User: What chemical problem does this site on small ribosomal subunit protein uS10, from Alphaproteobacteria, pose for a 75-residue minibinder?

Target: MSGSQKITMYLRSYDSASLARAVSSIVETASRSGAKVSGPIPFPKRVRKFTVLRSPFANKEARDQFEIDSYCRLVILEIPEQFSSTVIEALKLLDLGSNVDVQIKAG

Starting binder: LAEEIRNLVLELAGDGLPEPFIRWIVVQMERMARRGYKVDREEVIRIYIEEIRSMGPEELENTRENVLEELAENQ

This is the structural model for those sequences.
């Protein structure tokens, strides 16, 4: 039968290990539920840097430089329409951890 | 394969994508092909371009420097 739904999932985290586990859970769950999975597709690590002075009177010798890295992975699901509610419900039940953000786009 | 992917990236991005990101995309697309991932190349490349273009100037420069380091490590 024709008819499938395409869902693009963006997974983001500041912790690469937590992100990897979440991606694995999604891929495994979606595959068992009948979806066709493409991914995980890596994104470039997004890097923010900032400098902190230890005192308002400090010179550059008292500066600290810090870096915050953001990780993103993409998972694309093609879900036959007969399974789409089952797949989506199974994915909503996953515990991916509070440090992983998931954004879902239909597409 | 690498030159085919590079030409597609240039076609989709036009003039505005820094060279390190072009190289990074080519590397990732080659890795996906070697691993047997069945992805729509054009779709994925467009998604990469959108992500890169969503960055502000400071984040883009920092990310560009990180990408250069990643590319050097893989040579």
């Amino acid at each position: 039968m024709s008819g499938s739904q395409k869902i693009t999932m963006y997974l983001r985290s500041y912790d690469s290990a937590s992100l990897a586990r979440a991606v694995s859970s999604i891929v495994e769950t979606a595959s068992r539920s009948g979806a066709k999975v493409s991914g995980p597709i890596p994104f470039p690590k997004r890097v923010r840097k900032f400098t902190v002075l230890r005192s308002p009177f400090a010179n550059k010798e008292a500066r600290d430089q810090f870096e915050i890295d953001s990780y993103c992975r993409l998972v694309i699901l093609e879900i036959p329409e007969q399974f789409s509610s089952t797949v989506i419900e199974a994915l909503k039940l996953l515990d991916l951890g509070s440090n992983v953000d998931v954004q879902i786009k239909a597409g | 394969l690498a030159e085919e992917i590079r030409n597609l990236v240039l076609e989709l991005a036009g003039d505005g994508l820094p060279e390190p990101f072009i190289r990074w995309i080519v590397v990732q697309m080659e890795r996906m092909a070697r691993r047997g991932y069945k992805v729509d190349r054009e779709e994925v490349i467009r998604i990469y371009i959108e992500e890169i273009r969503s960055m502000g100037p400071e984040e883009l420069e920092n990310t560009r420097e990180n990408v250069l380091e990643e590319l050097a490590e893989n040579q």

Expert: The binder has to cover a largely nonpolar loop and its neighboring strands while accommodating exposed backbone groups and many lysines and arginines. Every structure and effect on binding here comes from computation, not experiment.

User: Binder T63 hydrogen bonds to the backbone of target V47. Does the T63S variant bind more tightly than the start?

Expert: Yes, it is predicted to bind more tightly, and it becomes the working design. S63 bonds to the backbone of target K45, and binder F21, Y37 and S54 gain contacts. Removing a methyl group may let the helix settle against the loop.

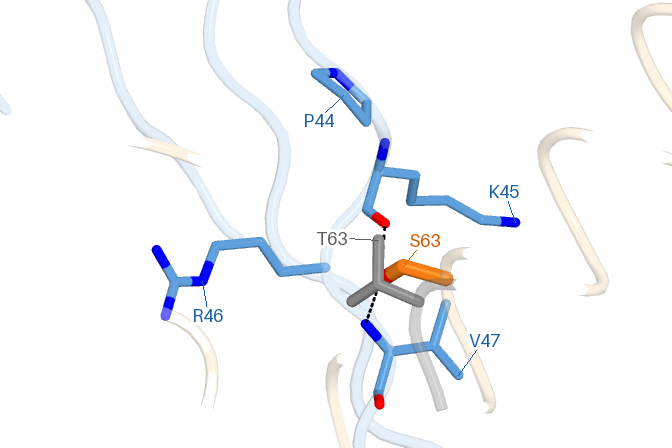
T63S beside target P44, K45, R46 and V47, with the old side chain gray, the new one orange and target residues blue. Throughout, dashed lines are the polar contacts of just the one model drawn; the text follows the consensus of the predictions, so the two can differ.

User: Binder W24 and Y48 contact target P42 and F43, K38 bonds through its backbone to target S38, and E59 pairs with target R46. If we make W24L/K38Y/Y48F/E59V, do we lose affinity?

Expert: Yes, predicted affinity falls sharply. L24 keeps only target P44, Y38 grazes target S38, F48 loses a hydrogen bond to the target backbone, and V59 cannot form a salt bridge. Any of these losses could contribute.

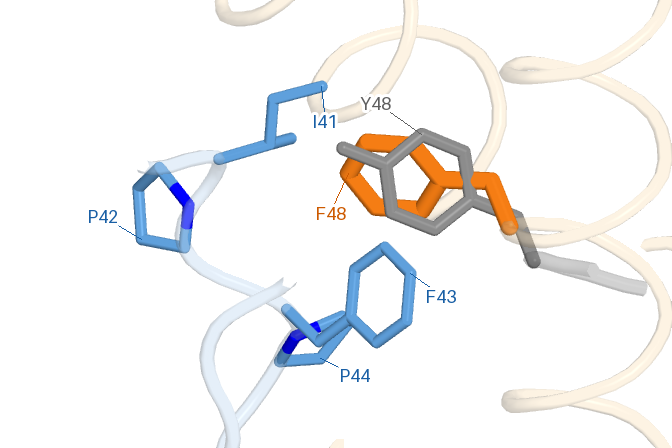
Y48F beside target I41, P42, F43 and P44.

User: Binder Q28, V44 and N66 graze target P42, I76 and K45 respectively, and M55 rests on target R46. After Q28V/V44I/M55Q/N66V, how well does it bind?

Expert: Much less well, the predictions say. V28 and I44 add nonpolar packing, but binder F21, Y37 and S54 lose their recently gained contacts, which may outweigh it.

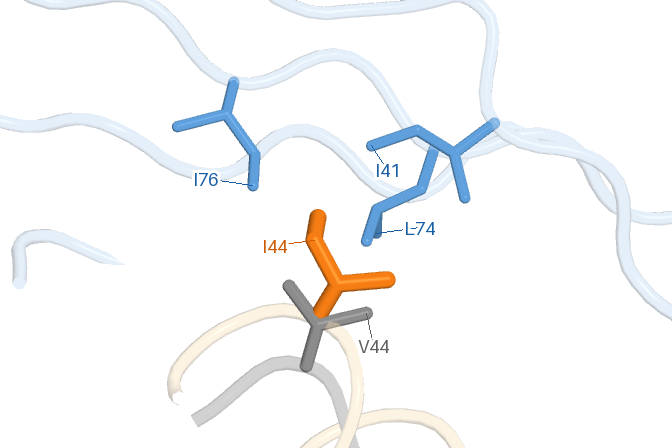
V44I beside target I41, L74 and I76.

User: Binder Q28 skims target P42, while E59 pairs with target R46 and lies against R48. Does Q28M/E59F bring stronger binding?

Expert: No, modelled binding weakens greatly. M28 still makes little contact. F59 covers target R46, V47 and R48 without offering a countercharge, and binder Y37 loses several contacts. Both changes are plausible causes.

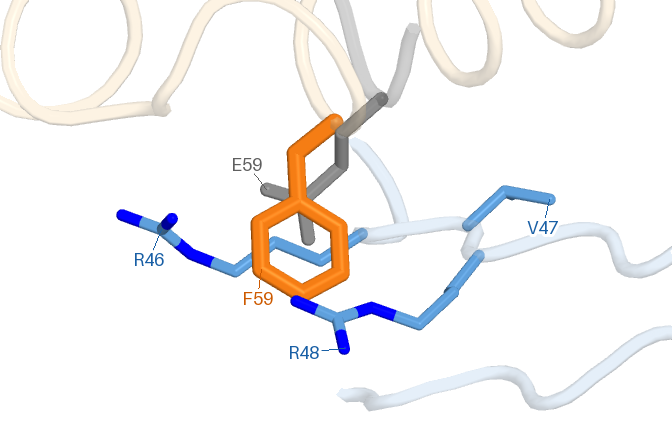
E59F beside target R46, V47 and R48.

User: Binder N62 and S63 hydrogen bond to the target backbone at V47 and K45. Does N62G/S63E leave binding intact?

Expert: No, it is predicted to impair binding severely. Both bonds disappear and the binder shifts position. Glutamate might seem suited to this basic stretch, but E63 only brushes it, and glycine may also loosen the helix.

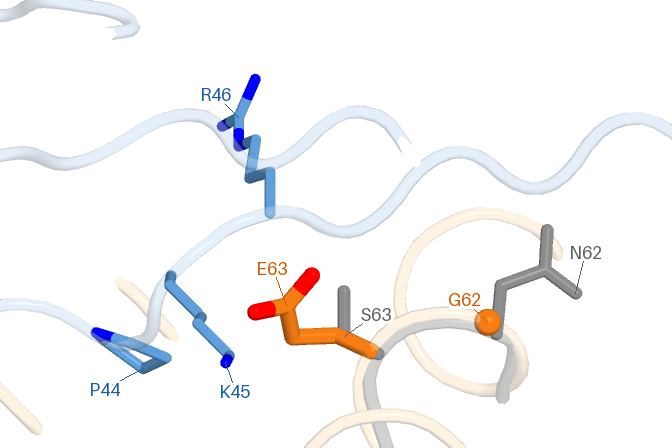
S63E and N62G beside target P44, K45 and R46, with the old binder laid onto the new pose.

User: Binder K38 bonds through its backbone to target S38, and R53 has no lasting contact. Does the K38D/R53H variant bind more tightly than the working design?

Expert: Yes, more tightly in the predictions, so both swaps carry forward. D38 forms a salt bridge with target K36, despite the like charge of target E78 nearby. H53 stays off the interface, making the bridge the likelier explanation, though neither swap is tested alone.

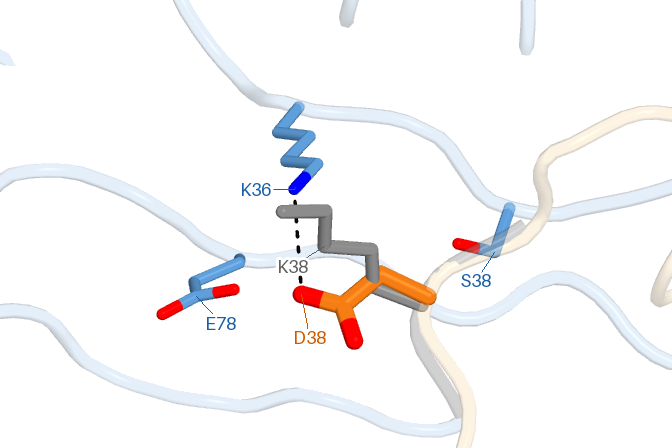
K38D beside target K36, S38 and E78.

User: Binder E43 pairs with target K6, M55 and E59 engage target R46, and N66 hydrogen bonds to target K45. If we make E43D/M55W/E59Y/N66L, do we lose affinity?

Expert: Yes, computed affinity drops steeply. D43 keeps its bridge and the other new side chains find packing, but target R46 loses its polar links to binder E51, S54 and E59, and the bond to target K45 goes too. Surrounding an arginine with rings probably cannot replace its polar partners.

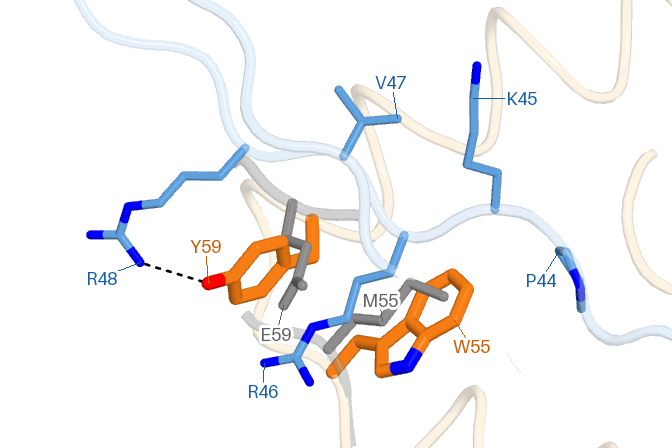
E59Y and M55W beside target P44 through R48.

User: Binder I47 sits against target F43. After I47M, how well does it bind?

Expert: It is expected to bind about as well as before, and the working design keeps I47. M47 reaches target L74 instead, apparently trading one nonpolar contact for a comparable one.

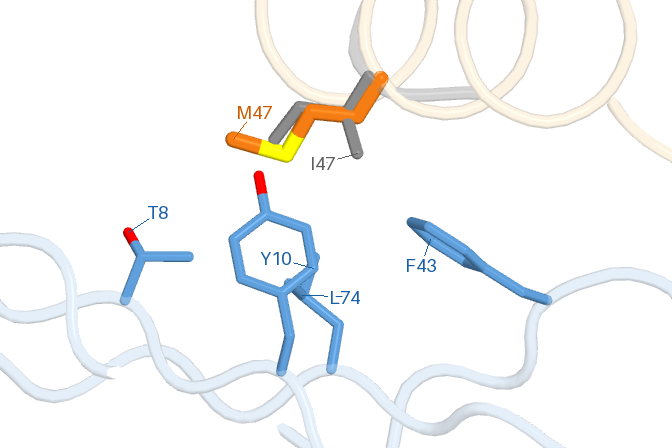
I47M beside target T8, Y10, F43 and L74.

User: Binder E50 has no lasting contact, while S63 now bonds to the backbone of both target K45 and V47. Does E50D/S63T bring stronger binding?

Expert: No, predicted binding weakens. T63 keeps only the bond to target V47, and binder F21 and I52 leave target P44. This mirrors the earlier T63S result, pointing to threonine's methyl group as the likely cause.

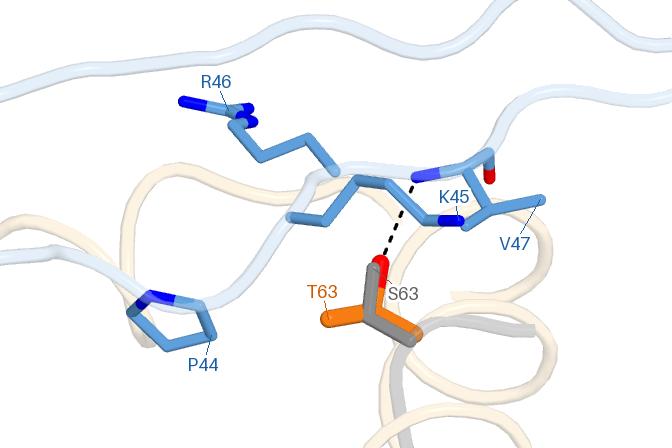
S63T beside target P44, K45, R46 and V47.

User: Binder M32, I47 and I52 lie against target I41, F43 and P44 respectively, and N62 bonds to the backbone of target V47. Does M32G/I47V/I52V/N62Y leave binding intact?

Expert: No, modelled binding suffers badly. Binder V47 touches target Y10 and F43, but G32 and V52 lose contact, and Y62 packs without the hydrogen bond. Reduced nonpolar coverage and the missing bond may both matter.

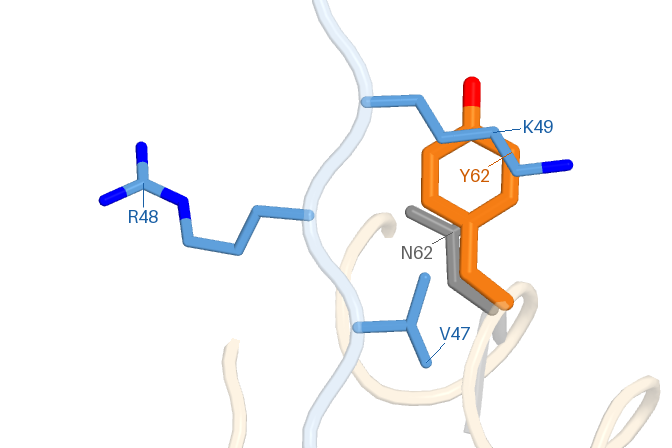
N62Y beside target V47, R48 and K49.

User: Binder V39, in a loop, lightly touches target S38, I41 and I76. Does the V39F variant bind more tightly?

Expert: No, it is predicted to bind less tightly. F39 presses against target S38 and I41, and binder Y37 loses those same contacts. The larger side chain seems to compete with its neighbor.

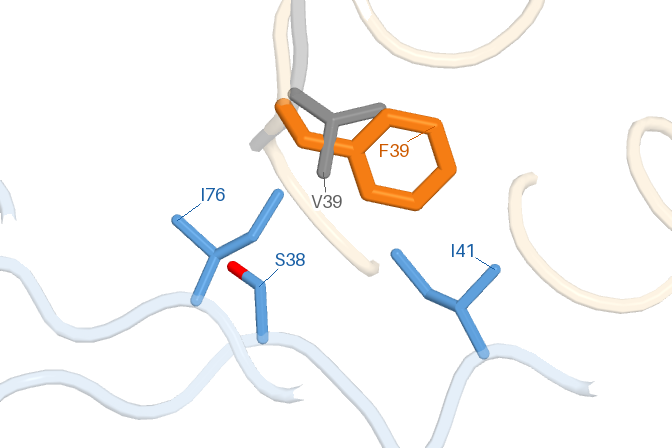
V39F beside target S38, I41 and I76.

User: Binder Y37 covers target S38, G39 and I41 and hydrogen bonds to the G39 backbone. If we make Y37L, do we lose affinity?

Expert: Yes, predicted affinity falls a long way. L37 makes no stable contact. This lone swap suggests that the spot needs tyrosine's reach, flat ring or hydrogen bonding, without separating those features.

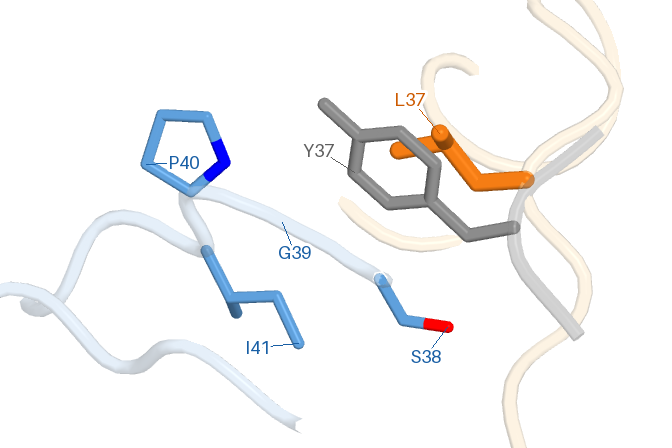
Y37L beside target S38, G39, P40 and I41.

User: Binder E59 lies against target R46 and R48, forming a salt bridge with the former. After E59W, how well does it bind?

Expert: Probably far less well, by the computation. The modelled placement is too uncertain to describe new contacts. Lost charge pairing is a reasonable inference, since the variants with valine, phenylalanine or tyrosine here also fare poorly.

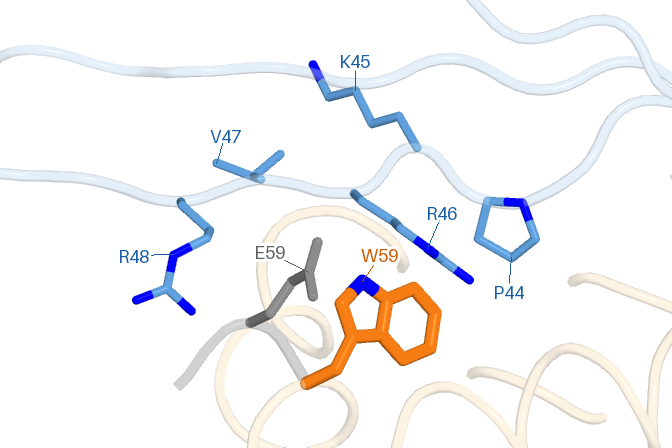
E59W beside target P44 through R48.

User: Binder V39 grazes target S38, I41 and I76, and S54 hydrogen bonds to target R46 through both backbone and side chain. Does V39L/S54N bring stronger binding?

Expert: No, much weaker binding is predicted. N54 keeps only the backbone bond, while L39, like phenylalanine, takes over binder Y37's packing against target S38 and I41. Either could be costly.

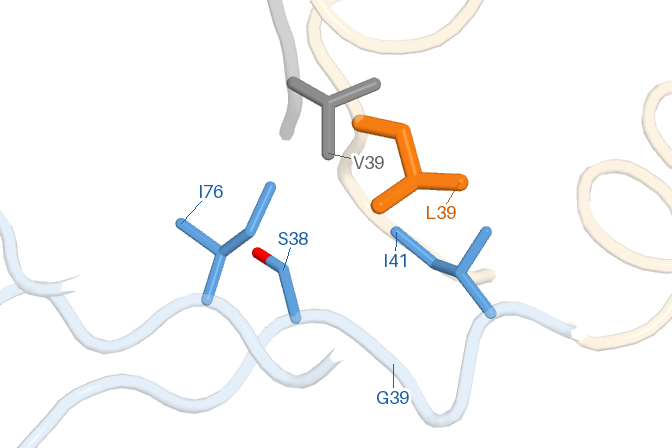
V39L beside target S38, G39, I41 and I76.

User: Binder I47 touches target F43, while L8, D15 and E50 have no lasting target contact. Does L8I/D15N/I47M/E50D leave binding intact?

Expert: Yes, and predicted binding improves, so all four join the working design. M47 again moves to target L74, and the others remain off the interface. Since I47M alone changes little, the contacts do not explain the gain.

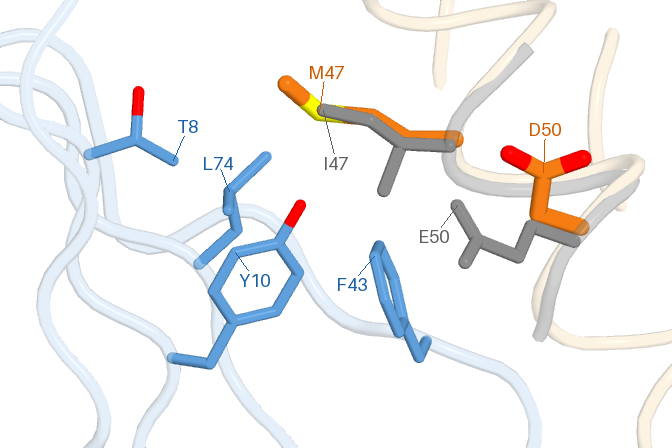
I47M and E50D, shown with target T8, Y10, F43 and L74.

User: Neither binder L10 nor R31 holds a target contact. Does the L10A/R31Q variant bind more tightly?

Expert: No, about as tightly in the predictions, and it is not adopted. A10 and Q31 also stay clear of the target, which probably explains the tolerance.

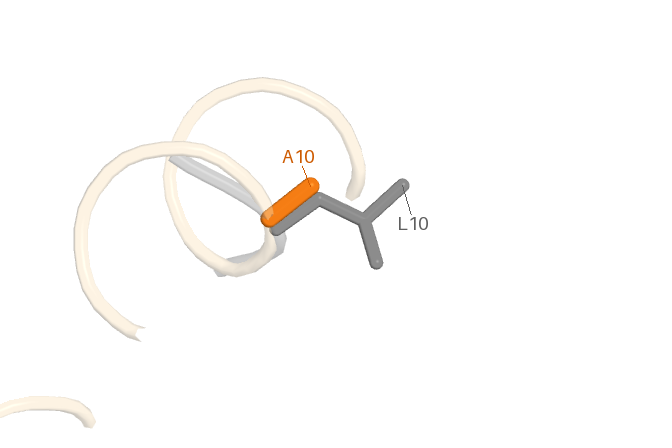
L10A, with no target residue close enough to draw.

User: Binder V39 now rests on target I76, while M29, R64 and E73 have no lasting contact. If we make M29F/V39I/R64A/E73A, do we lose affinity?

Expert: No, predicted affinity is roughly kept, and the working design stays unchanged. Only I39 touches the target, lightly, and binder Y37 keeps its contacts. Isoleucine branches near the backbone as valine does, which may spare its neighbor.

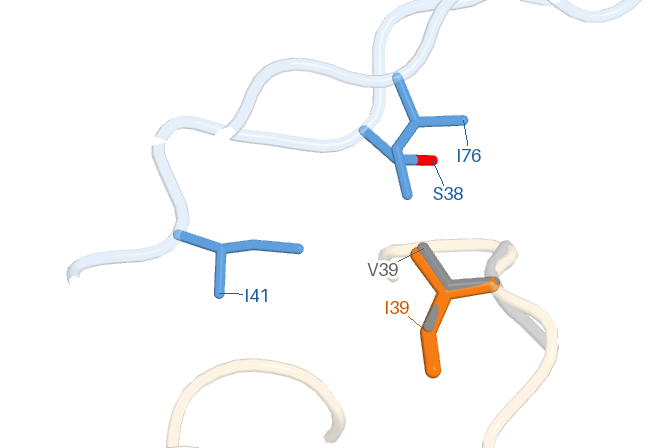
V39I beside target S38, I41 and I76.

User: Which design is best overall?

Expert: The one carrying L8I/D15N/K38D/I47M/E50D/R53H/T63S. It is predicted to bind far better than the start, with a confidently modelled interface.

Final binder: LAEEIRNIVLELAGNGLPEPFIRWIVVQMERMARRGYDVDREEVIRMYIDEIHSMGPEELENSRENVLEELAENQ

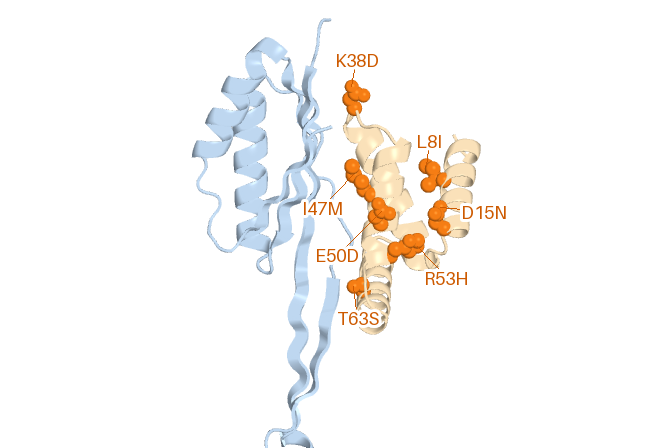
The final complex, with the target pale blue, the binder pale orange and side chains that differ from the start as orange spheres.

User: What does this target want from a binder?

Expert: The predictions favor a nonpolar center with well-placed polar partners around it. Binder F21, W24, M32, Y48 and I52 cover the target loop from I41 to P44, and either isoleucine or methionine serves at binder position 47. Binder Y37, Y48, N62 and S63 hydrogen bond to the target backbone, with single swaps supporting tyrosine over leucine at 37 and serine over threonine at 63.

They also favor acids facing the target's basic residues: binder D38 with target K36, E43 with target K6, E51 with target R12 and R46, and E59 with target R46 and R48. Binder S54 adds hydrogen bonds to target R46.

They disfavor nonpolar or aromatic replacements for binder E59, and phenylalanine or leucine at binder position 39, where they appear to displace Y37. Variants that give up the hydrogen bonds of binder Y48, S54 or N62 also fare poorly, though always alongside other swaps. Across these predictions, extra packing does not make up for lost polar anchors.